An antibody Fv against the FAD assembly factor SdhE

Our target was SdhE from Pseudomonadota, a small protein that helps attach FAD to succinate dehydrogenase. The site was an arginine-bearing loop and the helices around it, where leucine and isoleucine side chains lay among acidic ones.

The target sequence: MDERAVERLKWRSRRGLLELDIVFERYWKLNGGEMAAAEAKVLEALLLLPDNDLLDLVMGRARAKDAASAALVEKLKAV

The starting Fv: VH: EVQLLESGGGLVQPGGSLRLSCAASGFTLNSYGANWVRQAPGKGLEWVSSIYGYRGSTYYADSVKGRFTISRDNSKNTLYLQMNSLRAEDTAVYYCAGISLSLRSIVWGQGTTVTVSS VL: DIQMTQSPSSLSASVGDRVTITCRSSQRISSYLNWYQQKPGKAPKLLIFVATRLASGVPSRFRGSGSETDFTLTISGLQPEDSATYYCQQVYSNTRTFGGGTKVEIK

Predicted starting complex, target first:
């Protein structure tokens, strides 16, 4: 992934909900080095969700639609 | 140290205008959530307006829609509230509040007083 | 707008007591509720976010619970410095409305 694509994902992860913003800050600290293109594609799709749906996923109140999204959601929950 | 400082309050006649400012120091008031909340004398907290998210979307309470405009200037690290067509009912202490990830909390200013009176 | 109804509007209790404040929303809001403490002449202070998580530096005697429409703030072992007005706020919708407040007084 080029550096500008990663920075765009970081911008999109800033949602204006304290808990969700904390989760993404922690994620980027742990994953701010090289990022696999496959993970970035899954994250981009998750960031298209409404804020409430995304927070429900990371809080364990909803389940992801597919295995790739579920894997990334589990990573977000673990931060 | 993380702080928000409101300014621009004062005495104004009904129908008048004021511009409130909220300067952030010790953290960046950028694409995270920022809010105006007011409290009339002896009353509870009333949400007024928000600007938040990476899109900078703006939202308003019904009581102020069409009269108030929230904005931010990232180069000055400052939040604004333009208040037009002021009414006696707008008399309150106005607080700004914003997300600080360094504190993992919501930071509040000390408030600025707006009095709308003949 | 989502209406937030707090009860009681005020209460009086002794040091060491367990007090309970409730907040009910007019529609389901998941767990997207904050609790604030406000002392006279001061700005509000965040106590709890996402219904149950203590903000940094908040004493563990404060506890938030509930989801969807019914939420509770509990203070176990009330202290003199807990004399304040407490507010809930829903952050589910884009219009982030507050409850009417609960004034807690120490006998």

Every structure and effect here was computed, and none was confirmed by experiment. Numbering is sequential along each chain; I call binder residues heavy or light, and unlabelled residues are the target's. Each candidate was made from the parent, the best design up to that point.

1. The first candidate carried heavy I99H + light Y92F. Heavy Ile99, in CDR-H3, had rested against Gly16, Leu17 and Leu18, while light Tyr92, in CDR-L3, met Asn52 through packing and a backbone hydrogen bond. The predicted outcome for binding was a decline. The histidine kept only the leucines, the phenylalanine kept only the backbone bond, and light Arg96 lost its hydrogen bond to Gly16. The pair may have loosened the fit around the target's loop.

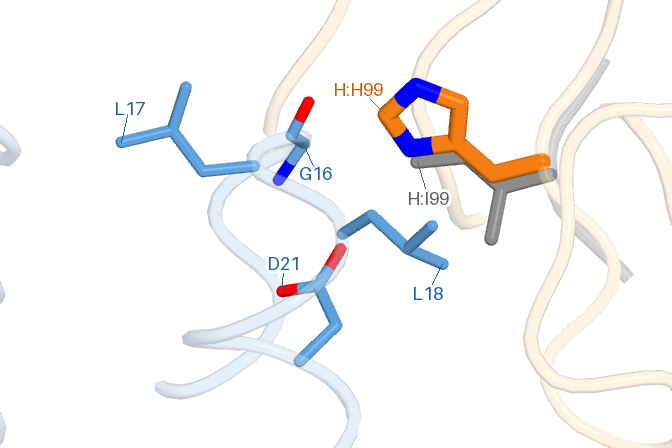
Heavy I99H beside Gly16, Leu17 and Leu18, with the old side chain gray, the new one orange and target residues blue. Throughout, dashed lines are the polar contacts of just the one model drawn; the discussion ignores those that don't recur across predictions.

2. Next came heavy G33T + Y54K. Heavy Gly33, in CDR-H1, had grazed Gly16; heavy Tyr54, in CDR-H2, had lain against Trp11 and Arg12 and bonded backbone to backbone with Arg14. The modelled complex was far looser than the parent's. Threonine reached Gly16, but lysine retained only Trp11. Lost aromatic packing or crowding at the glycine could have been responsible.

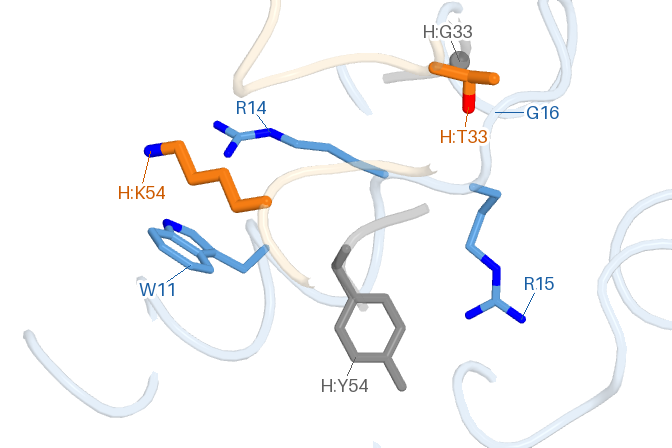
Heavy G33T + Y54K near Trp11, Arg14 and Gly16, with the old binder laid onto the new pose.

3. Heavy S31R + G33R changed two small CDR-H1 residues, one lying against Arg14 and the other just reaching Gly16. Following these replacements, the binder was predicted to bind far more weakly. Its placement was too uncertain to read contacts from, though two bulky cations seemed ill suited to an arginine-rich stretch of target.

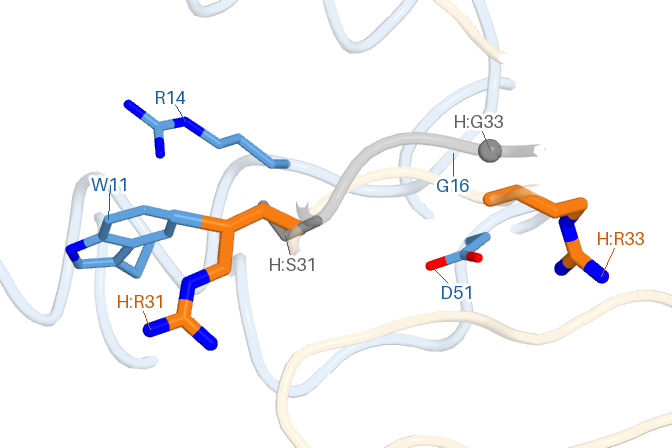
Heavy S31R + G33R with Trp11, Arg14, Gly16 and Asp51.

4. Heavy I106S replaced a CDR-H3 isoleucine that only brushed Leu18. Once it was made, the computed interaction was severely undermined, and no reliable pose emerged. So slight a contact did not explain this; perhaps the isoleucine supported the shape of its own loop.

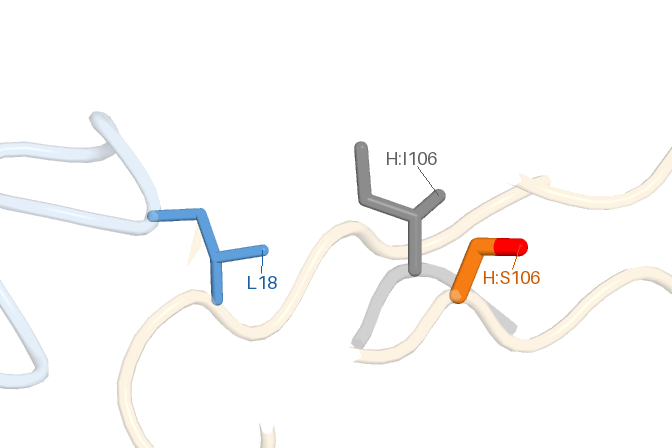
Heavy I106S near Leu18, with the variant laid onto the parent's pose.

5. Heavy Y54Q + light S31E + light V50L spanned the site. Heavy Tyr54 had engaged Trp11, Arg12 and Arg14, light Ser31 in CDR-L1 had hydrogen-bonded to Arg61, and light Val50 in CDR-L2 had touched Glu19 and Met59. Carrying all three, the binder was expected to bind far worse than the parent. It could not be placed with confidence, and no single replacement could be blamed.

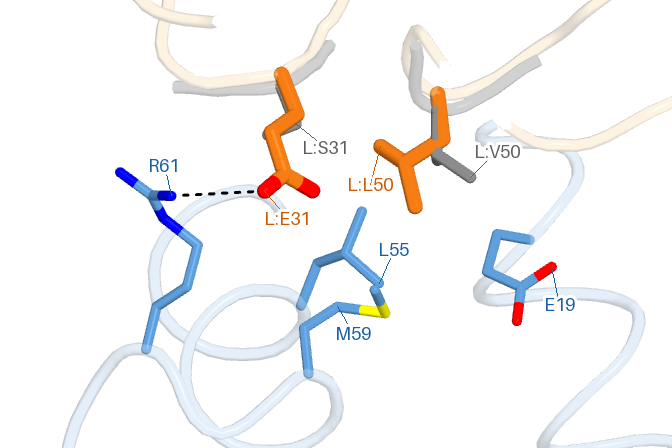
Light S31E + V50L among Glu19, Leu55, Met59 and Arg61.

6. Light S31D + R96T altered two hydrogen-bonding residues: the serine had reached Arg61, and the CDR-L3 arginine the backbone of Gly16. The predicted outcome was a steep decline, with no dependable pose. Aspartate might have paired with Arg61, but threonine was probably too short to stand in for arginine.

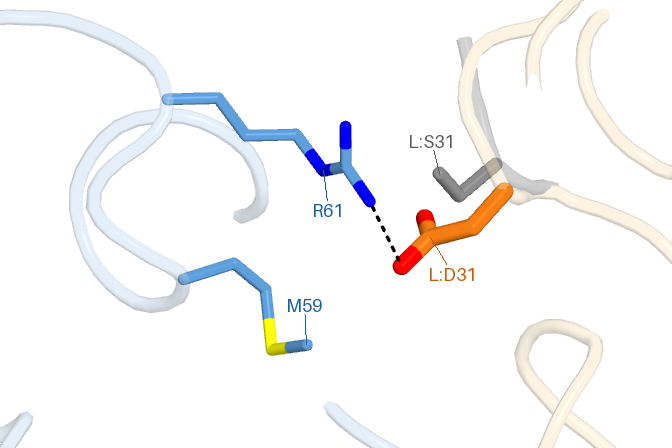
Light S31D beside Met59 and Arg61.

7. Then came heavy N30Q + heavy Y54R + light F49Y. Heavy Asn30 had no steady contact, heavy Tyr54 held Trp11, Arg12 and Arg14, and light Phe49, a framework residue, covered Leu18, Glu19 and Ile22. The modelled complex was looser than the parent's. Glutamine gained Trp11 and the new tyrosine kept all its neighbours, but arginine touched only Trp11. As with lysine earlier, losing Arg12 and Arg14 was a plausible cost.

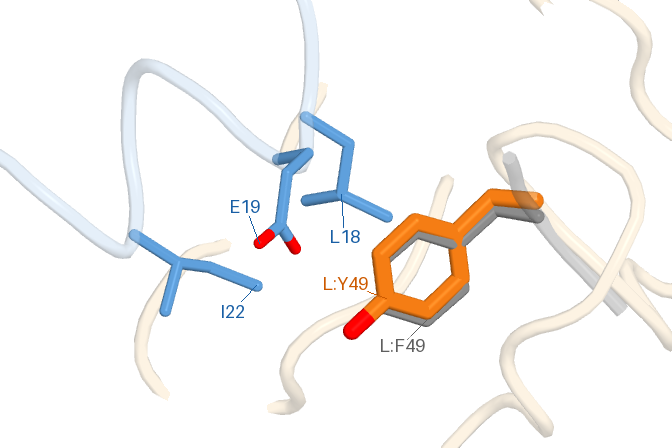
Light F49Y with Leu18, Glu19 and Ile22.

8. Heavy S105I enlarged a CDR-H3 serine at the fringe of Leu18. Following this replacement, the binder was predicted to bind more weakly. Isoleucine still only skimmed Leu18, so its hydrophobic bulk apparently bought no useful packing.

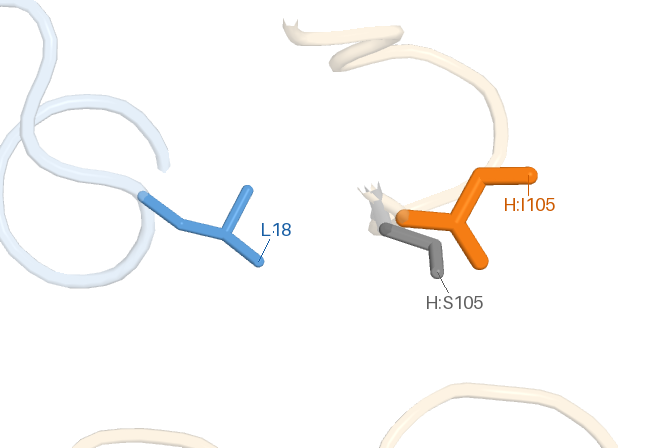
Heavy S105I beside Leu18.

9. This candidate combined heavy G33A + heavy I99L + light Y32R. The glycine had grazed Gly16, and the isoleucine had covered Gly16 through Leu18. Light Tyr32, in CDR-L1, had lain against Asn52 and Leu55 and hydrogen-bonded to Asn52 and Asp56. Once these replacements were made, the computed interaction was undermined. Alanine met Gly16, leucine kept the old contacts, and arginine formed a salt bridge with Asp56. However, light Val91 lost Leu17 and light Arg96 lost Gly16, suggesting a disturbed fit at the loop.

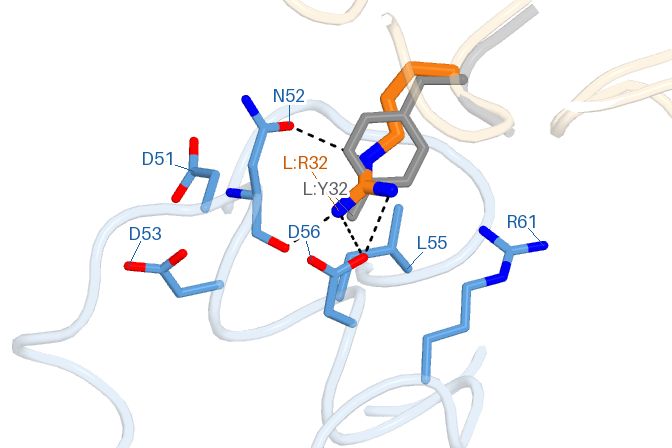
Light Y32R with Asn52, Leu55, Asp56 and Arg61.

10. Heavy I99P + light Y92G changed the isoleucine over Gly16 through Leu18 and the tyrosine on Asn52. Carrying the pair, the binder was expected to bind far worse than the parent. Proline lost Leu17, glycine kept only the backbone bond to Asn52, and heavy Tyr32 came away from Arg14 and Asp21. The smaller residues probably left the interface underpacked.

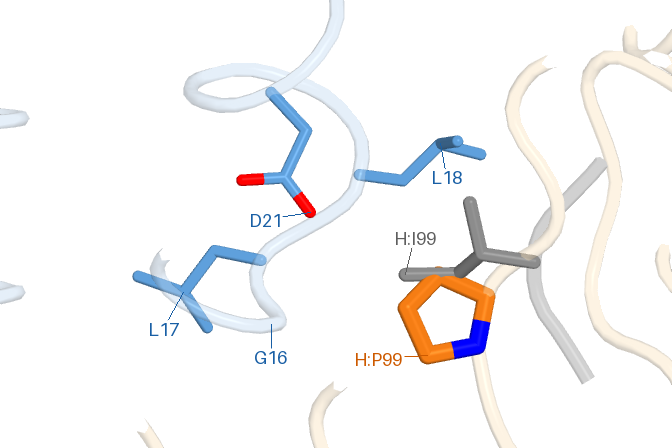
Heavy I99P with Gly16, Leu17, Leu18 and Asp21.

11. Heavy S105Q put a longer polar side chain where serine had brushed Leu18. The predicted outcome was a decline. Contact with Leu18 stayed marginal. Since isoleucine had also lost ground, this position seemed to prefer a small residue, though the contacts did not show why.

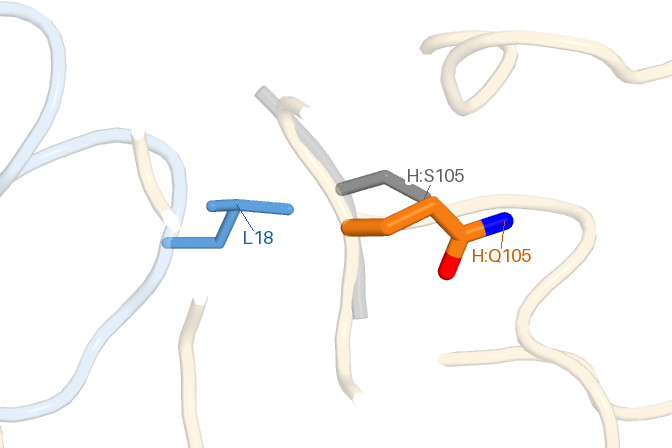
Heavy S105Q beside Leu18.

12. Next was heavy Y32R + light Y92N + light R96K. Heavy Tyr32, in CDR-H1, had leaned on Arg14 and Asp21, light Tyr92 had met Asn52, and light Arg96 had bonded to Gly16. The complex was predicted to be far looser than the parent's. With no trustworthy pose, I could not separate the three effects.

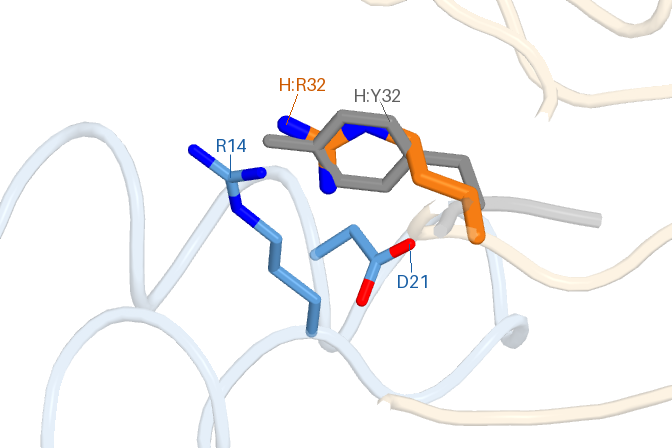
Heavy Y32R near Arg14 and Asp21.

13. Heavy G33Q + heavy L101N + light F49Y changed the glycine near Gly16, a CDR-H3 leucine against Asp21, Ile22 and Glu25, and the phenylalanine over Leu18, Glu19 and Ile22. With these in place, the computed interaction was greatly weakened, and the pose was uncertain. Crowding by glutamine or loss of the leucine's nonpolar surface may have contributed.

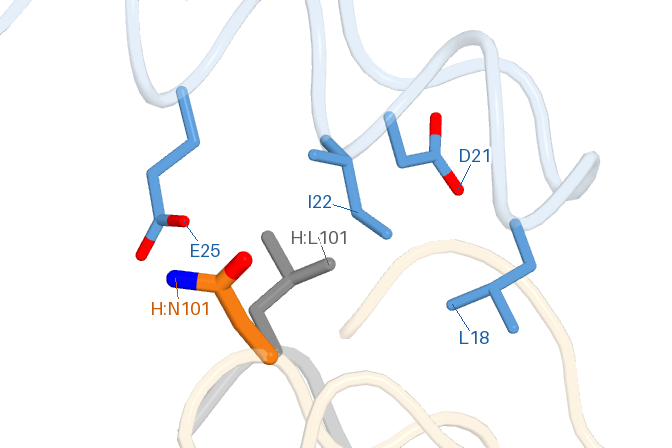
Heavy L101N near Asp21, Ile22 and Glu25, with the variant laid onto the parent's pose.

14. Heavy S31T + light F49N + light R96Y replaced the serine on Arg14, the ring over Leu18, Glu19 and Ile22, and the arginine bonded to Gly16. Afterward, the binder was predicted to bind far more weakly, and no clear pose formed. Asparagine was likely a poor cover for that partly hydrophobic patch, although its effect was not isolated.

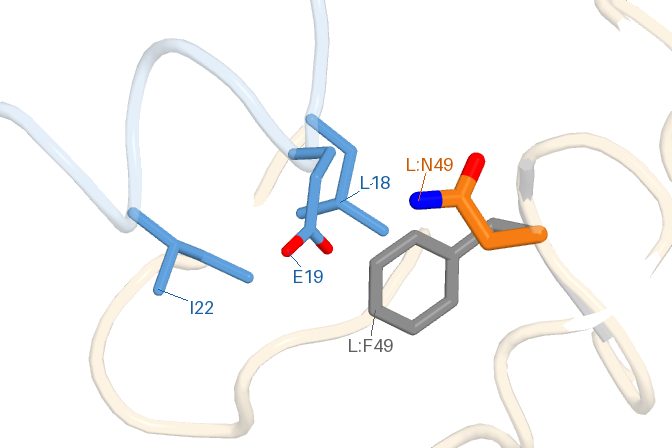
Light F49N with Leu18, Glu19 and Ile22.

15. Heavy Y32R + L101P was made on a parent that was still the starting design. The tyrosine had touched Arg14 and Asp21, and the leucine Asp21, Ile22 and Glu25. Carrying both, the binder was expected to bind better, and it became the parent. Arginine formed salt bridges with Asp21 and Glu25, despite the like charge of Arg14 nearby. Proline kept the leucine's contacts, and the backbone of heavy Ser102 gained a hydrogen bond to Glu25. Charge pairing and a stiffer loop may together have outweighed the loss of light-chain contacts with Gly16 and Leu17.

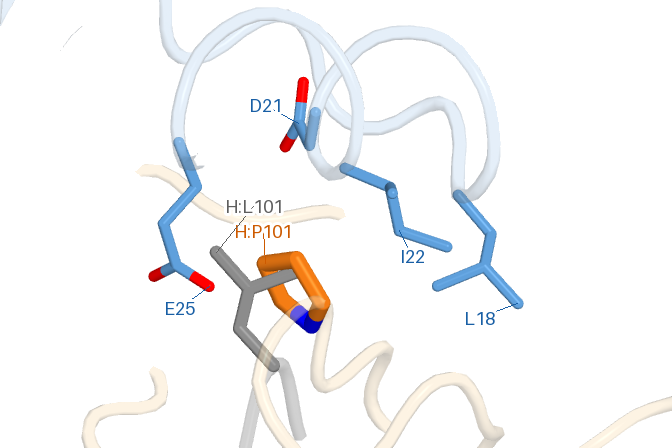
Heavy L101P with Leu18, Asp21, Ile22 and Glu25.

16. Heavy S31G removed a side chain that, in this parent, touched Trp11 and Arg14 and hydrogen-bonded to the latter. The predicted outcome was an improvement, and the replacement was carried forward. Glycine made little contact, and heavy Ile99 lost Gly16, but the backbone of heavy Asn30 now bonded to Arg14, while light Val91 and light Arg96 regained Leu17 and Gly16. Glycine perhaps gave its neighbours room to settle.

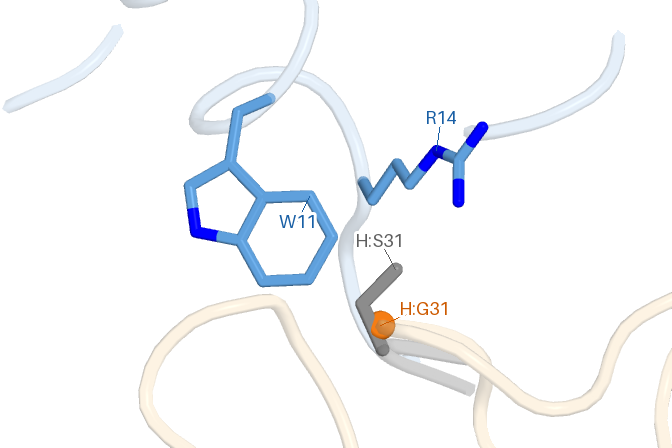
Heavy S31G beside Trp11 and Arg14.

17. Heavy I99H + light Y32R + light Y92F came next. Heavy Ile99 had rested on Leu17 and Leu18, light Tyr32 had engaged Asn52, Leu55 and Asp56, and light Tyr92 had met Asn52. The modelled complex was tighter than the parent's, and all three were kept. Histidine and phenylalanine preserved the old contacts, while arginine added a hydrogen bond to Asn52 and a salt bridge with Asp56, though it sat near Arg61 and light Val50 lost Met59. All three had appeared in losing candidates, so their value probably depended on one another or on the remodelled heavy chain.

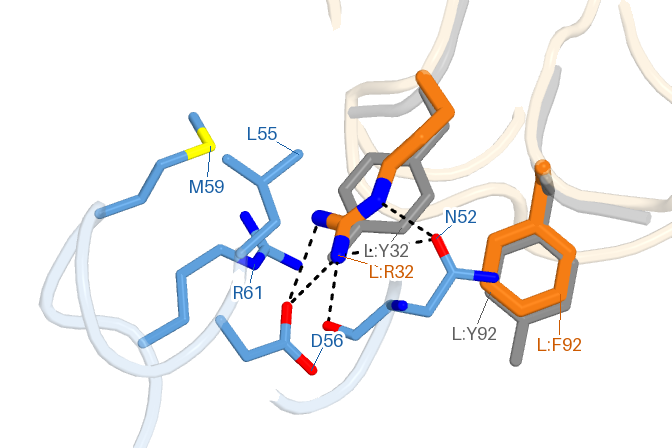
Light Y32R + Y92F with Asn52, Leu55, Asp56 and Arg61.

That candidate was the best overall, predicted to bind far better than the start. It carried heavy S31G + Y32R + I99H + L101P and light Y32R + Y92F.

Its sequence: VH: EVQLLESGGGLVQPGGSLRLSCAASGFTLNGRGANWVRQAPGKGLEWVSSIYGYRGSTYYADSVKGRFTISRDNSKNTLYLQMNSLRAEDTAVYYCAGHSPSLRSIVWGQGTTVTVSS VL: DIQMTQSPSSLSASVGDRVTITCRSSQRISSRLNWYQQKPGKAPKLLIFVATRLASGVPSRFRGSGSETDFTLTISGLQPEDSATYYCQQVFSNTRTFGGGTKVEIK

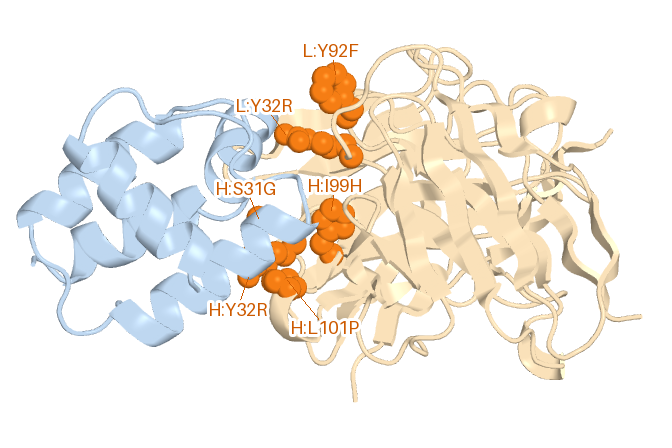
The final complex, with the target pale blue, the binder pale orange and side chains that differ from the start as orange spheres.

So what did this target want? The predictions favored a design with arginines facing its acidic residues, heavy Arg32 at Asp21 and Glu25 and light Arg32 at Asp56, alongside the original light Arg53 at Glu19. Between them, rings supplied the packing: heavy His99 on Leu17 and Leu18, heavy Pro101 at Ile22, and light Phe49 across Leu18 and Ile22. Aromatics also served the flanks, heavy Tyr54 at Trp11 and Arg12 and light Phe92 at Asn52, while the long side chain of light Arg96 reached the Gly16 backbone.

The predictions also favored glycine at heavy 31, serine at heavy 105 and isoleucine at heavy 106. They went against every candidate that enlarged heavy Gly33 or replaced heavy Tyr54, light Ser31, light Phe49 or light Arg96, although those changes never came alone. Positive charge was no general remedy, since even the two arginines finally kept had fared poorly in other company. What the predictions favored was matched charge together with a close fit around the target's loop.